Mutations at the interface of a minibinder with a Flavobacteriaceae DUF5675 protein

Target, a DUF5675 domain-containing protein from Flavobacteriaceae: MRLGLYRGHFPQGTIGALYLFDEFLSFTIELPWRGNQRNISAIPDGIYALKLRYSKKFEWHLLVEGVSNRDLILFHPANDALKELEGCIAPVSSLVEVAKGYSSRKALEKILERLRPYFLEKKNVIIEFKSSHFEEIILKQKKTENNDS

Starting minibinder, 77 residues: EEEERFEELLAAAEEDPSGLAELFEFVADNSDDADAYVKAWKLYLKSLSSPGFDPNDPELQAAFAKFLKKFVRRLDQ

Co-folded model of the target and the binder:
């Protein structure tokens, strides 16, 4: 069973759209891409296992396993990536700004409910992260406009 | 034509953000042009600050989610 997370990296943060096959589940927010540096960067593109996890702080949530050179990368509630995240991913129900959203706990609850049958049946749940580097495309667009006449 | 239709939808959404859903759907379904994606994305970001813009509109959310997915897949090619 496979989720897809389609992200855009910007200087102020990372925005994603999370899908279960062709079904949109939620947006996500993360820190900006900063070369996979611990505590300050979004995680790299890749295919990772998702495990159901519990902690007192977040209650039920998700662990992203197998991220190179990172530990304890979670999907957990947060509405402001720059203030509340240290490299984790927060689902959000709607976007306010780059790396800010609303109703993160509701978004997480929706994701957990949709994944619950797969975890109960002990099926493997995987997620693929794929990203665009919007800064590079914006710079390319600016060069194209200047060169076209 | 597709470029003319894109410019019409872009201009309409610039004047009234309720047109963003149609713009995103059009770009996601029809455009091979990364510049069209970037222009639509920039307008979405600007619209987040606009009075009366409803980021929770289900049609807009579905269109924008599809737009992000298609944009990433085009870059993979």
């Amino acid at each position: 069973m496979r989720l897809g997370l389609y992200r855009g990296h910007f200087p102020q943060g990372t925005i994603g759209a999370l899908y279960l096959f062709d079904e949109f589940l939620s947006f996500t927010i993360e820190l900006p891409w900063r070369g996979n540096q611990r505590n300050i960067s979004a995680i790299p593109d890749g295919i990772y296992a998702l495990k159901l996890r519990y902690s007192k702080k977040f209650e039920w949530h998700l662990l992203v396993e197998g991220v190179s050179n990172r530990d304890l990368i979670l999907f957990h509630p947060a509405n402001d990536a720059l203030k509340e995240l240290e490299g984790c991913i927060a689902p959000v129900s709607s976007l306010v700004e780059v790396a800010k959203g609303y109703s993160s706990r509701k978004a997480l609850e929706k994701i957990l409910e949709r994944l619950r049958p797969y975890f109960l049946e002990k099926k493997n749940v995987i997620i693929e992260f794929k990203s665009s580097h919007f800064e590079e495309i914006i710079l390319k667009q600016k060069k194209t406009e200047n060169n076209d006449s | 034509e597709e470029e003319e239709r894109f410019e019409e939808l872009l201009a309409a959404a610039e004047e009234d953000p309720s047109g963003l859903a149609e713009l995103f759907e059009f770009v996601a379904d029809n455009s091979d042009d990364a510049d069209a994606y970037v222009k639509a994305w920039k307008l979405y970001l600007k619209s987040l600050s606009s009075p009366g813009f409803d980021p929770n509109d289900p049609e807009l959310q579905a269109a924008f989610a599809k737009f992000l997915k298609k944009f990433v897949r085009r870059l993979d090619q």

The site comprised target strands bearing Tyr6, Phe10, Ile15, Tyr19, Phe27 and Ser93 to Glu97, together with a target helix bearing Phe134, Ile137, Ile138 and Gln141. The binder met this largely hydrophobic surface mainly through helices 3 and 4. All structures and changes in binding described here came from computation, not from measurement. Each variant was built on the current lead, initially the starting design, and compared with it.

The variant L45F/A65I/K69F underperformed in silico. In the lead, binder Leu45 touched target Val98, binder Ala65 lay against target Tyr19 and Phe24, and binder Lys69 formed a salt bridge with target Asp22. The variant could not be placed reliably, so crowding and loss of the charge pair remained only possible causes.

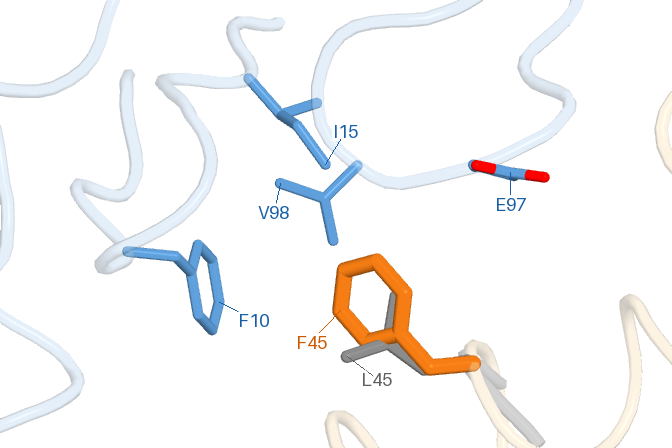
L45F overlaid on the earlier pose, with the old side chain gray, the new one orange, and target Phe10, Ile15, Glu97 and Val98 blue. Each close-up shows one of several predicted models, with close polar atoms joined by dashes; only those that persist from model to model count as bonds in the text.

With V38W/L48A/L68E, predicted affinity was lower. Binder Val38 had contacted target Ile137 and Gln141, binder Leu48 target Val96 and Glu97, and binder Leu68 target Ala17. No dependable binding geometry emerged, and the effects of added bulk, a shortened side chain and a new charge could not be separated.

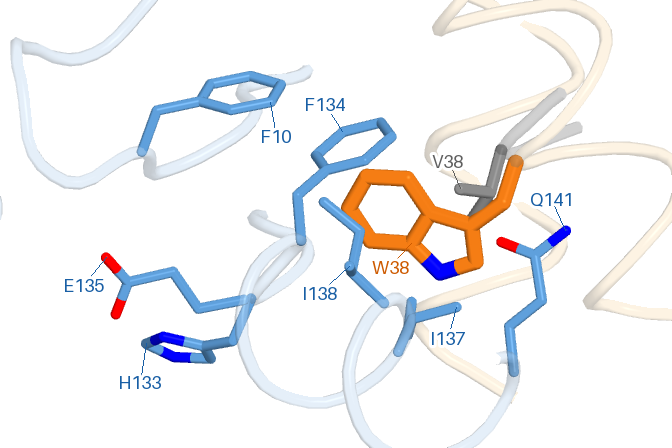
V38W overlaid on the earlier pose, near target Phe134, Ile137, Ile138 and Gln141.

L48M raised predicted affinity greatly and became the current lead. Like leucine, binder Met48 rested against target Val96 and Glu97. Elsewhere, binder Ala34, Phe67 and Leu68 gained contacts with target Ile137, Phe134 and Ile15, respectively, while binder Leu45 left target Val98. The longer, unbranched side chain may have let both helices settle more favorably.

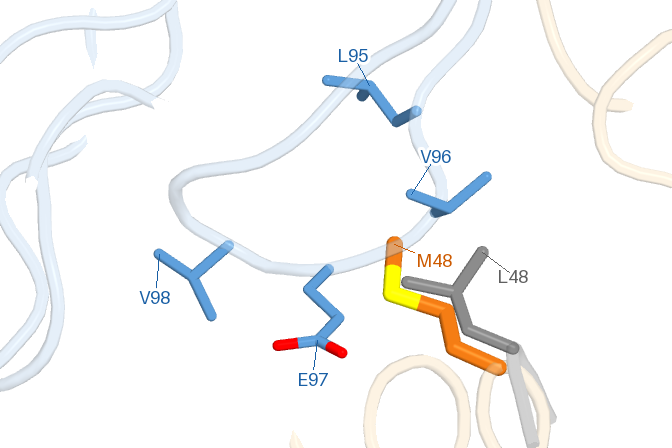
L48M beside target Leu95, Val96, Glu97 and Val98.

F64I/F71L underperformed this lead in silico. Binder residue 64 kept target Phe27 but lost Leu95, and binder residue 71 kept target Ser132 and Phe134 but lost Ile137. Both aliphatic replacements seemed to span less surface than the rings had, although their separate costs were unknown.

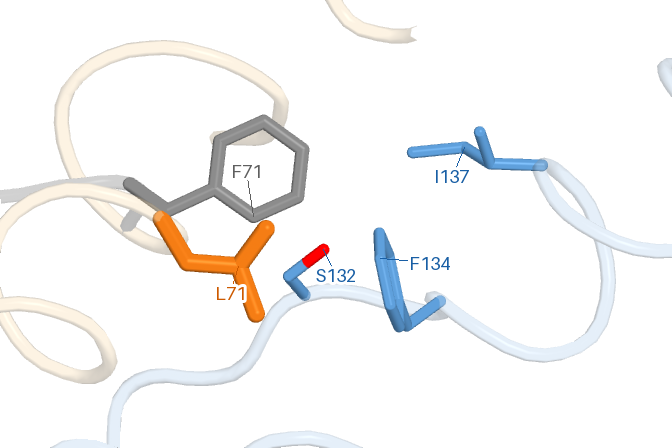
F71L with target Ser132, Phe134 and Ile137.

The pair K69M/D76F gave much lower predicted affinity. Binder Lys69 had lain along target Tyr6 and Tyr19 and paired with target Asp22, and binder Asp76 had paired with target Lys130. Neither replacement could form a salt bridge, a plausible cause, but the modelled complex was too uncertain to confirm it.

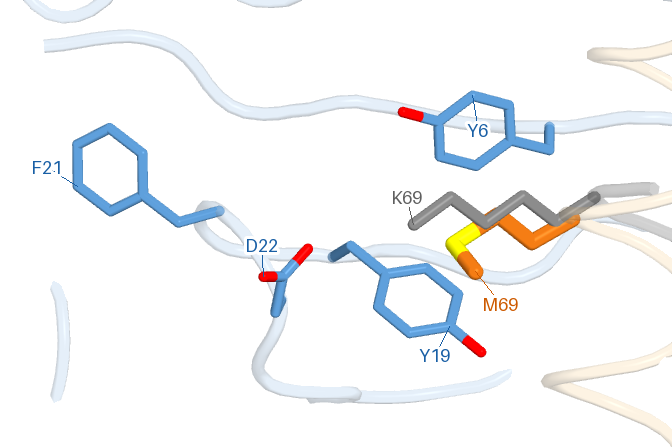
K69M with target Tyr6, Tyr19, Phe21 and Asp22.

W41M/R73L outperformed the lead in silico, and both mutations were carried forward alongside L48M. Binder Trp41 had touched target Phe10, Ile15 and Val98, whereas the methionine lay against target Phe10 and Phe134. Binder residue 73 exchanged a hydrogen bond to target Tyr6 for nonpolar contact with it. Binder Leu45, Met48 and Leu68 also reached target Phe10, Leu95 and Tyr6, respectively, though losses included a hydrogen bond from binder Asp35 to target Gln141. Methionine's flexible thioether often suits aromatic neighbors, but either mutation could have supplied the gain.

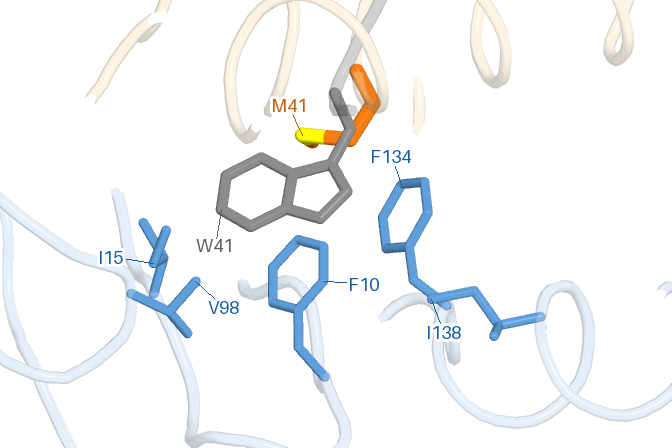
W41M among target Phe10, Ile15, Val98, Phe134 and Ile138.

K39R left predicted affinity essentially unchanged and was not adopted. Neither lysine nor arginine at binder position 39 engaged the target consistently, and the charge was conserved.

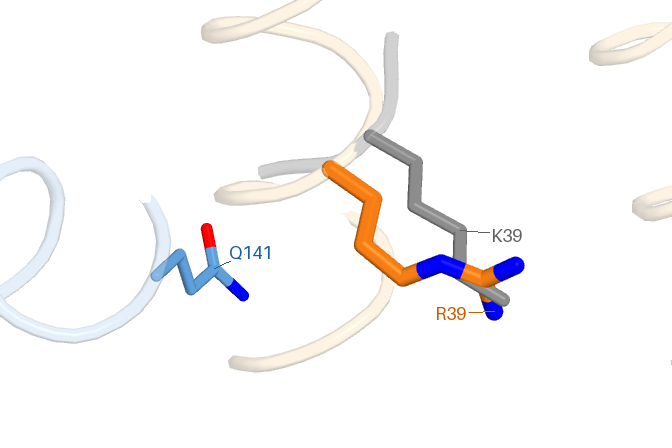
K39R shown with target Gln141.

The variant F64M/L68D/F71L underperformed by a wide margin in silico. In the lead, binder Phe64 contacted target Phe27 and Leu95, binder Leu68 target Tyr6, Ile15 and Gly16, and binder Phe71 target Phe134. No trustworthy arrangement was found for the variant. Burying a carboxylate was probably costly, but the removal of both rings may also have contributed.

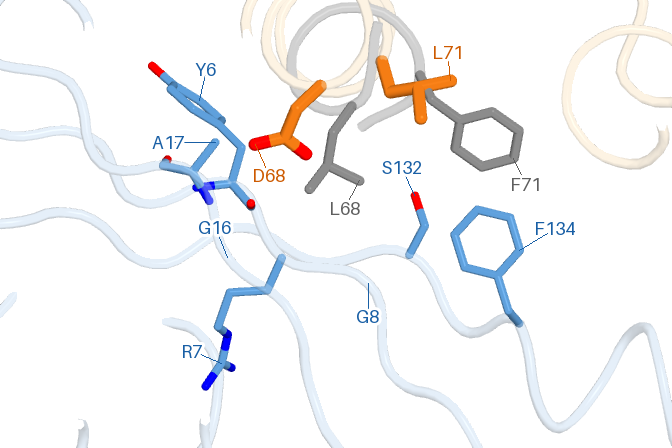
L68D and F71L overlaid on the earlier pose, near target Tyr6, Gly16, Ala17, Ser132 and Phe134.

For A65V/V72D/D76N, predicted affinity was far lower. Binder Ala65 had sat against target Phe24 and Phe27, with a backbone hydrogen bond to target Tyr19. Binder Val72 had contacted target Tyr6, Lys130 and Ser131, while binder Asp76 only grazed the surface. The variant's placement was uncertain, leaving crowding at position 65 and a charge at position 72 as tentative explanations.

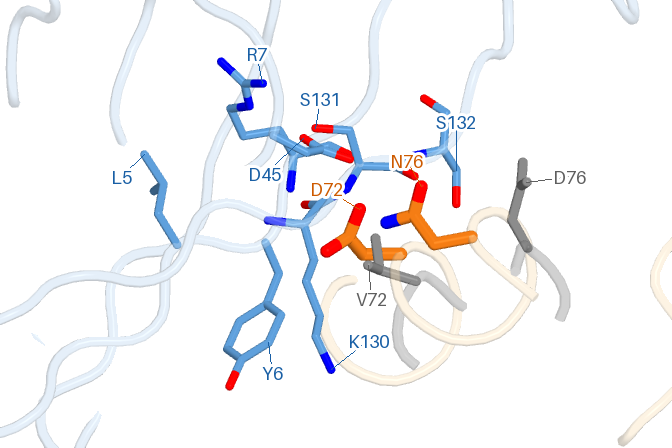
V72D and D76N overlaid on the earlier pose, near target Tyr6, Arg7, Lys130, Ser131 and Ser132.

K42Y performed on a par with the lead in silico and was not retained. Binder Lys42 had brushed target Gln141, and the tyrosine only skimmed target Phe134, apparently too lightly to benefit from its ring.

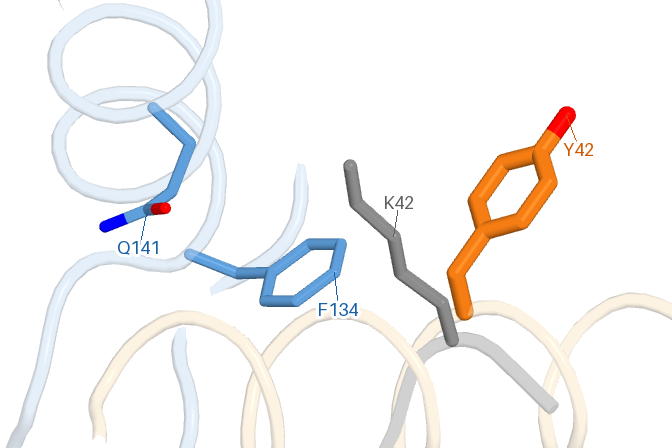
K42Y with target Phe134 and Gln141.

V72S lowered predicted affinity. Binder Ser72 still touched target Tyr6 and Lys130 and added a hydrogen bond to the backbone of target Arg7, but it lost target Ser131. The new bond apparently did not repay the loss of valine's nonpolar bulk, perhaps because a hydroxyl must give up water to form it.

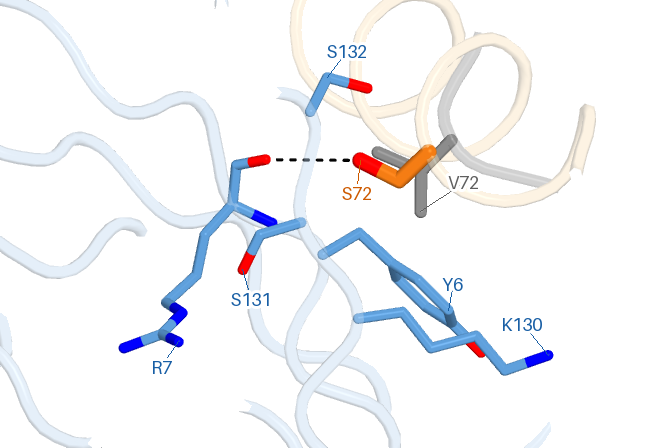
V72S among target Tyr6, Arg7, Lys130, Ser131 and Ser132.

M41Q/M48H strongly underperformed in silico. Binder Gln41 kept target Phe10 but lost Phe134. Binder His48 hydrogen-bonded to the backbone of target Leu95 and Val96, yet packed only against Val96, where methionine had covered Leu95 through Glu97. Binder Leu68 also shifted from target Tyr6, Ile15 and Gly16 to Ala17. Polar groups seemed a poor exchange for methionine packing, though neither mutation was tested alone.

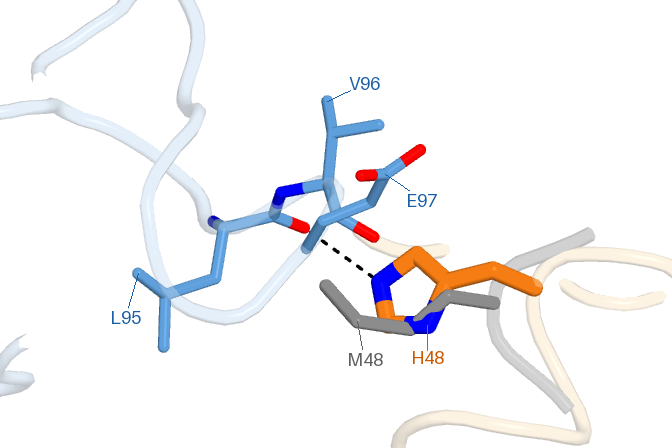
M48H with target Leu95, Val96 and Glu97, the earlier binder overlaid on the new pose.

With F64L alone, predicted affinity was lower. Binder Leu64 retained target Phe27 but lost Leu95, just as isoleucine had, and binder Leu68 again traded its contacts for target Ala17. This suggested that the phenyl ring was needed to bridge target Phe27 and Leu95, and that hydrophobicity alone was insufficient.

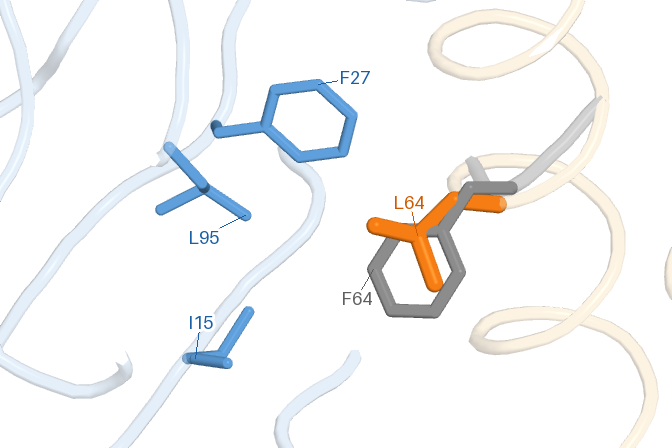
F64L with target Ile15, Phe27 and Leu95.

E1S/K39R/L73E had higher predicted affinity and became the current lead. Binder positions 1 and 39 made no persistent target contact before or after, and binder Glu73 lay against target Tyr6 as leucine had. Binder Lys42, Val72 and Leu75 gained target Phe134, Arg7 and Ile137, respectively, while binder Leu68 lost target Tyr6 and binder Lys69 lost its salt bridge to target Asp22. These shifts did not clearly explain the gain. K39R had been neutral alone, which pointed to E1S, L73E or the combination.

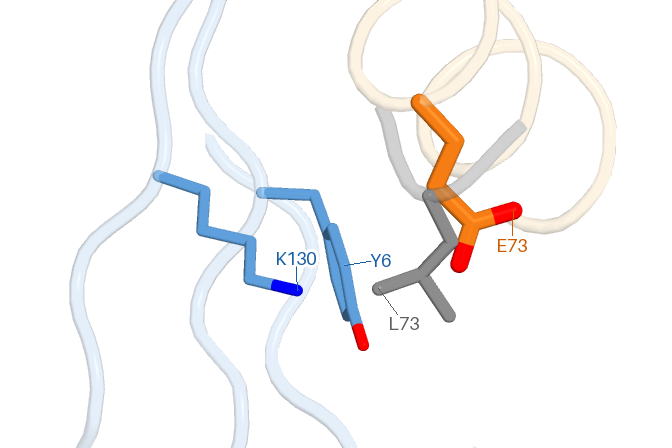
L73E with target Tyr6 and Lys130.

Q61N roughly matched the lead in silico and was set aside. The shorter binder Asn61 kept target Phe27 but lost the hydrogen bond to the backbone of target Ser93, implying that this bond contributed little.

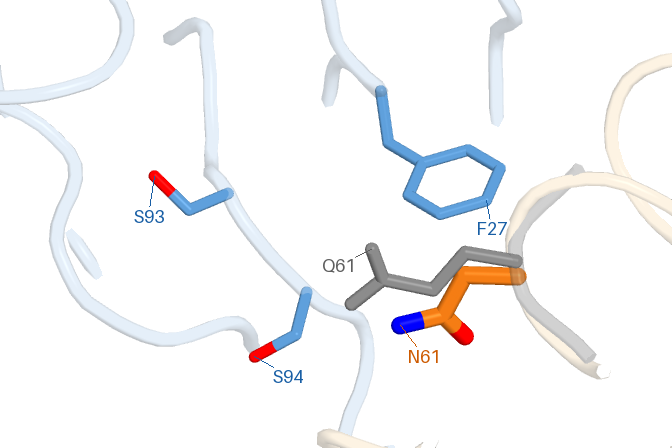
Q61N with target Phe27, Ser93 and Ser94.

D35Q/A62Q made no appreciable difference to predicted affinity, and the lead stood. Binder residue 35 remained in marginal contact with target Gln141, and binder Gln62 only just reached target Phe24. Both positions appeared peripheral, although binder Val38 gained contact with target Ile137.

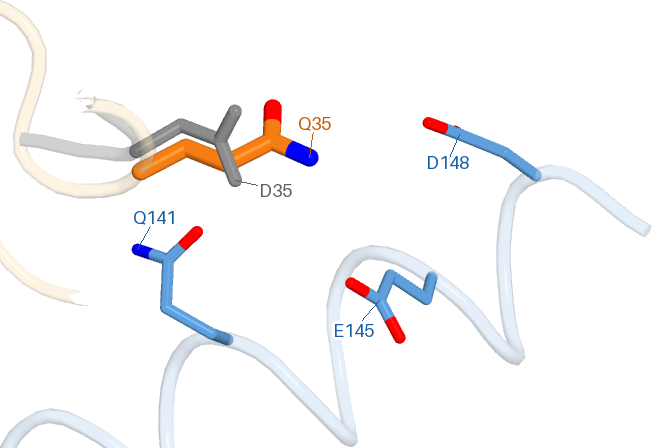
D35Q with target Gln141, Glu145 and Asp148.

M41F underperformed the lead in silico. Binder Phe41 kept target Phe10 and Phe134 and added Ile15, but its surroundings rearranged. Binder Leu45 moved from target Phe10 to Val98, and binder Lys42 and Val72 lost target Phe134 and Arg7, respectively, while binder Asp35 and Val38 gained contacts on the target helix. A rigid ring may have accommodated its neighbors less well than methionine did.

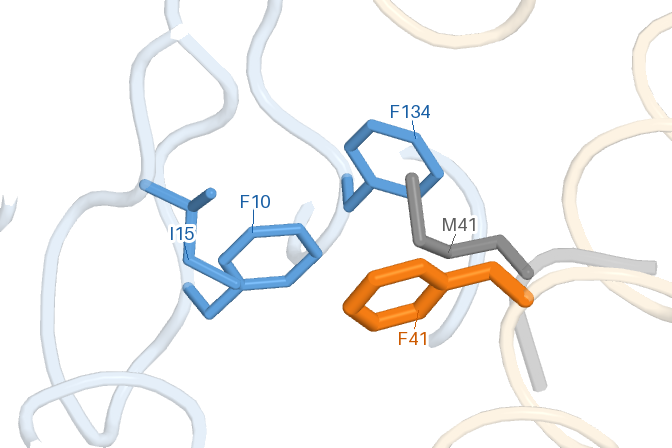
M41F with target Phe10, Ile15 and Phe134.

The best design overall carried E1S, K39R, W41M, L48M and R73E. Its predicted affinity was far higher than that of the starting design, and its interface was modelled with confidence.

Final sequence: SEEERFEELLAAAEEDPSGLAELFEFVADNSDDADAYVRAMKLYLKSMSSPGFDPNDPELQAAFAKFLKKFVERLDQ

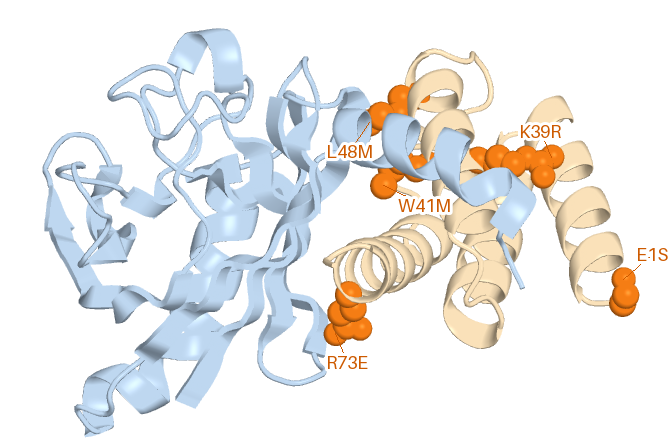
The whole final complex, with the target pale blue, the binder pale orange and side chains that differ from the start as orange spheres.

Taken together, the predictions favored well-fitted nonpolar side chains on binder helices 3 and 4. On helix 3, they preferred flexible methionine at position 48, against target Leu95 to Glu97, and at position 41, against target Phe10 and Phe134. On helix 4, they preferred phenylalanine at position 64, spanning target Phe27 and Leu95, and valine at position 72, beside target Tyr6 and Lys130. Evidence from combined mutations, and therefore less certain, supported keeping the binder's small Ala65, hydrophobic Leu68, long Lys69 and aromatic Phe71. Binder positions 35, 39, 42, 61, 62 and 73 tolerated the substitutions tried. The predictions disfavored a ring at position 41, smaller aliphatic residues at position 64, and variants that put polar or charged groups at positions 41, 48, 68 or 72, even where those groups made new hydrogen bonds.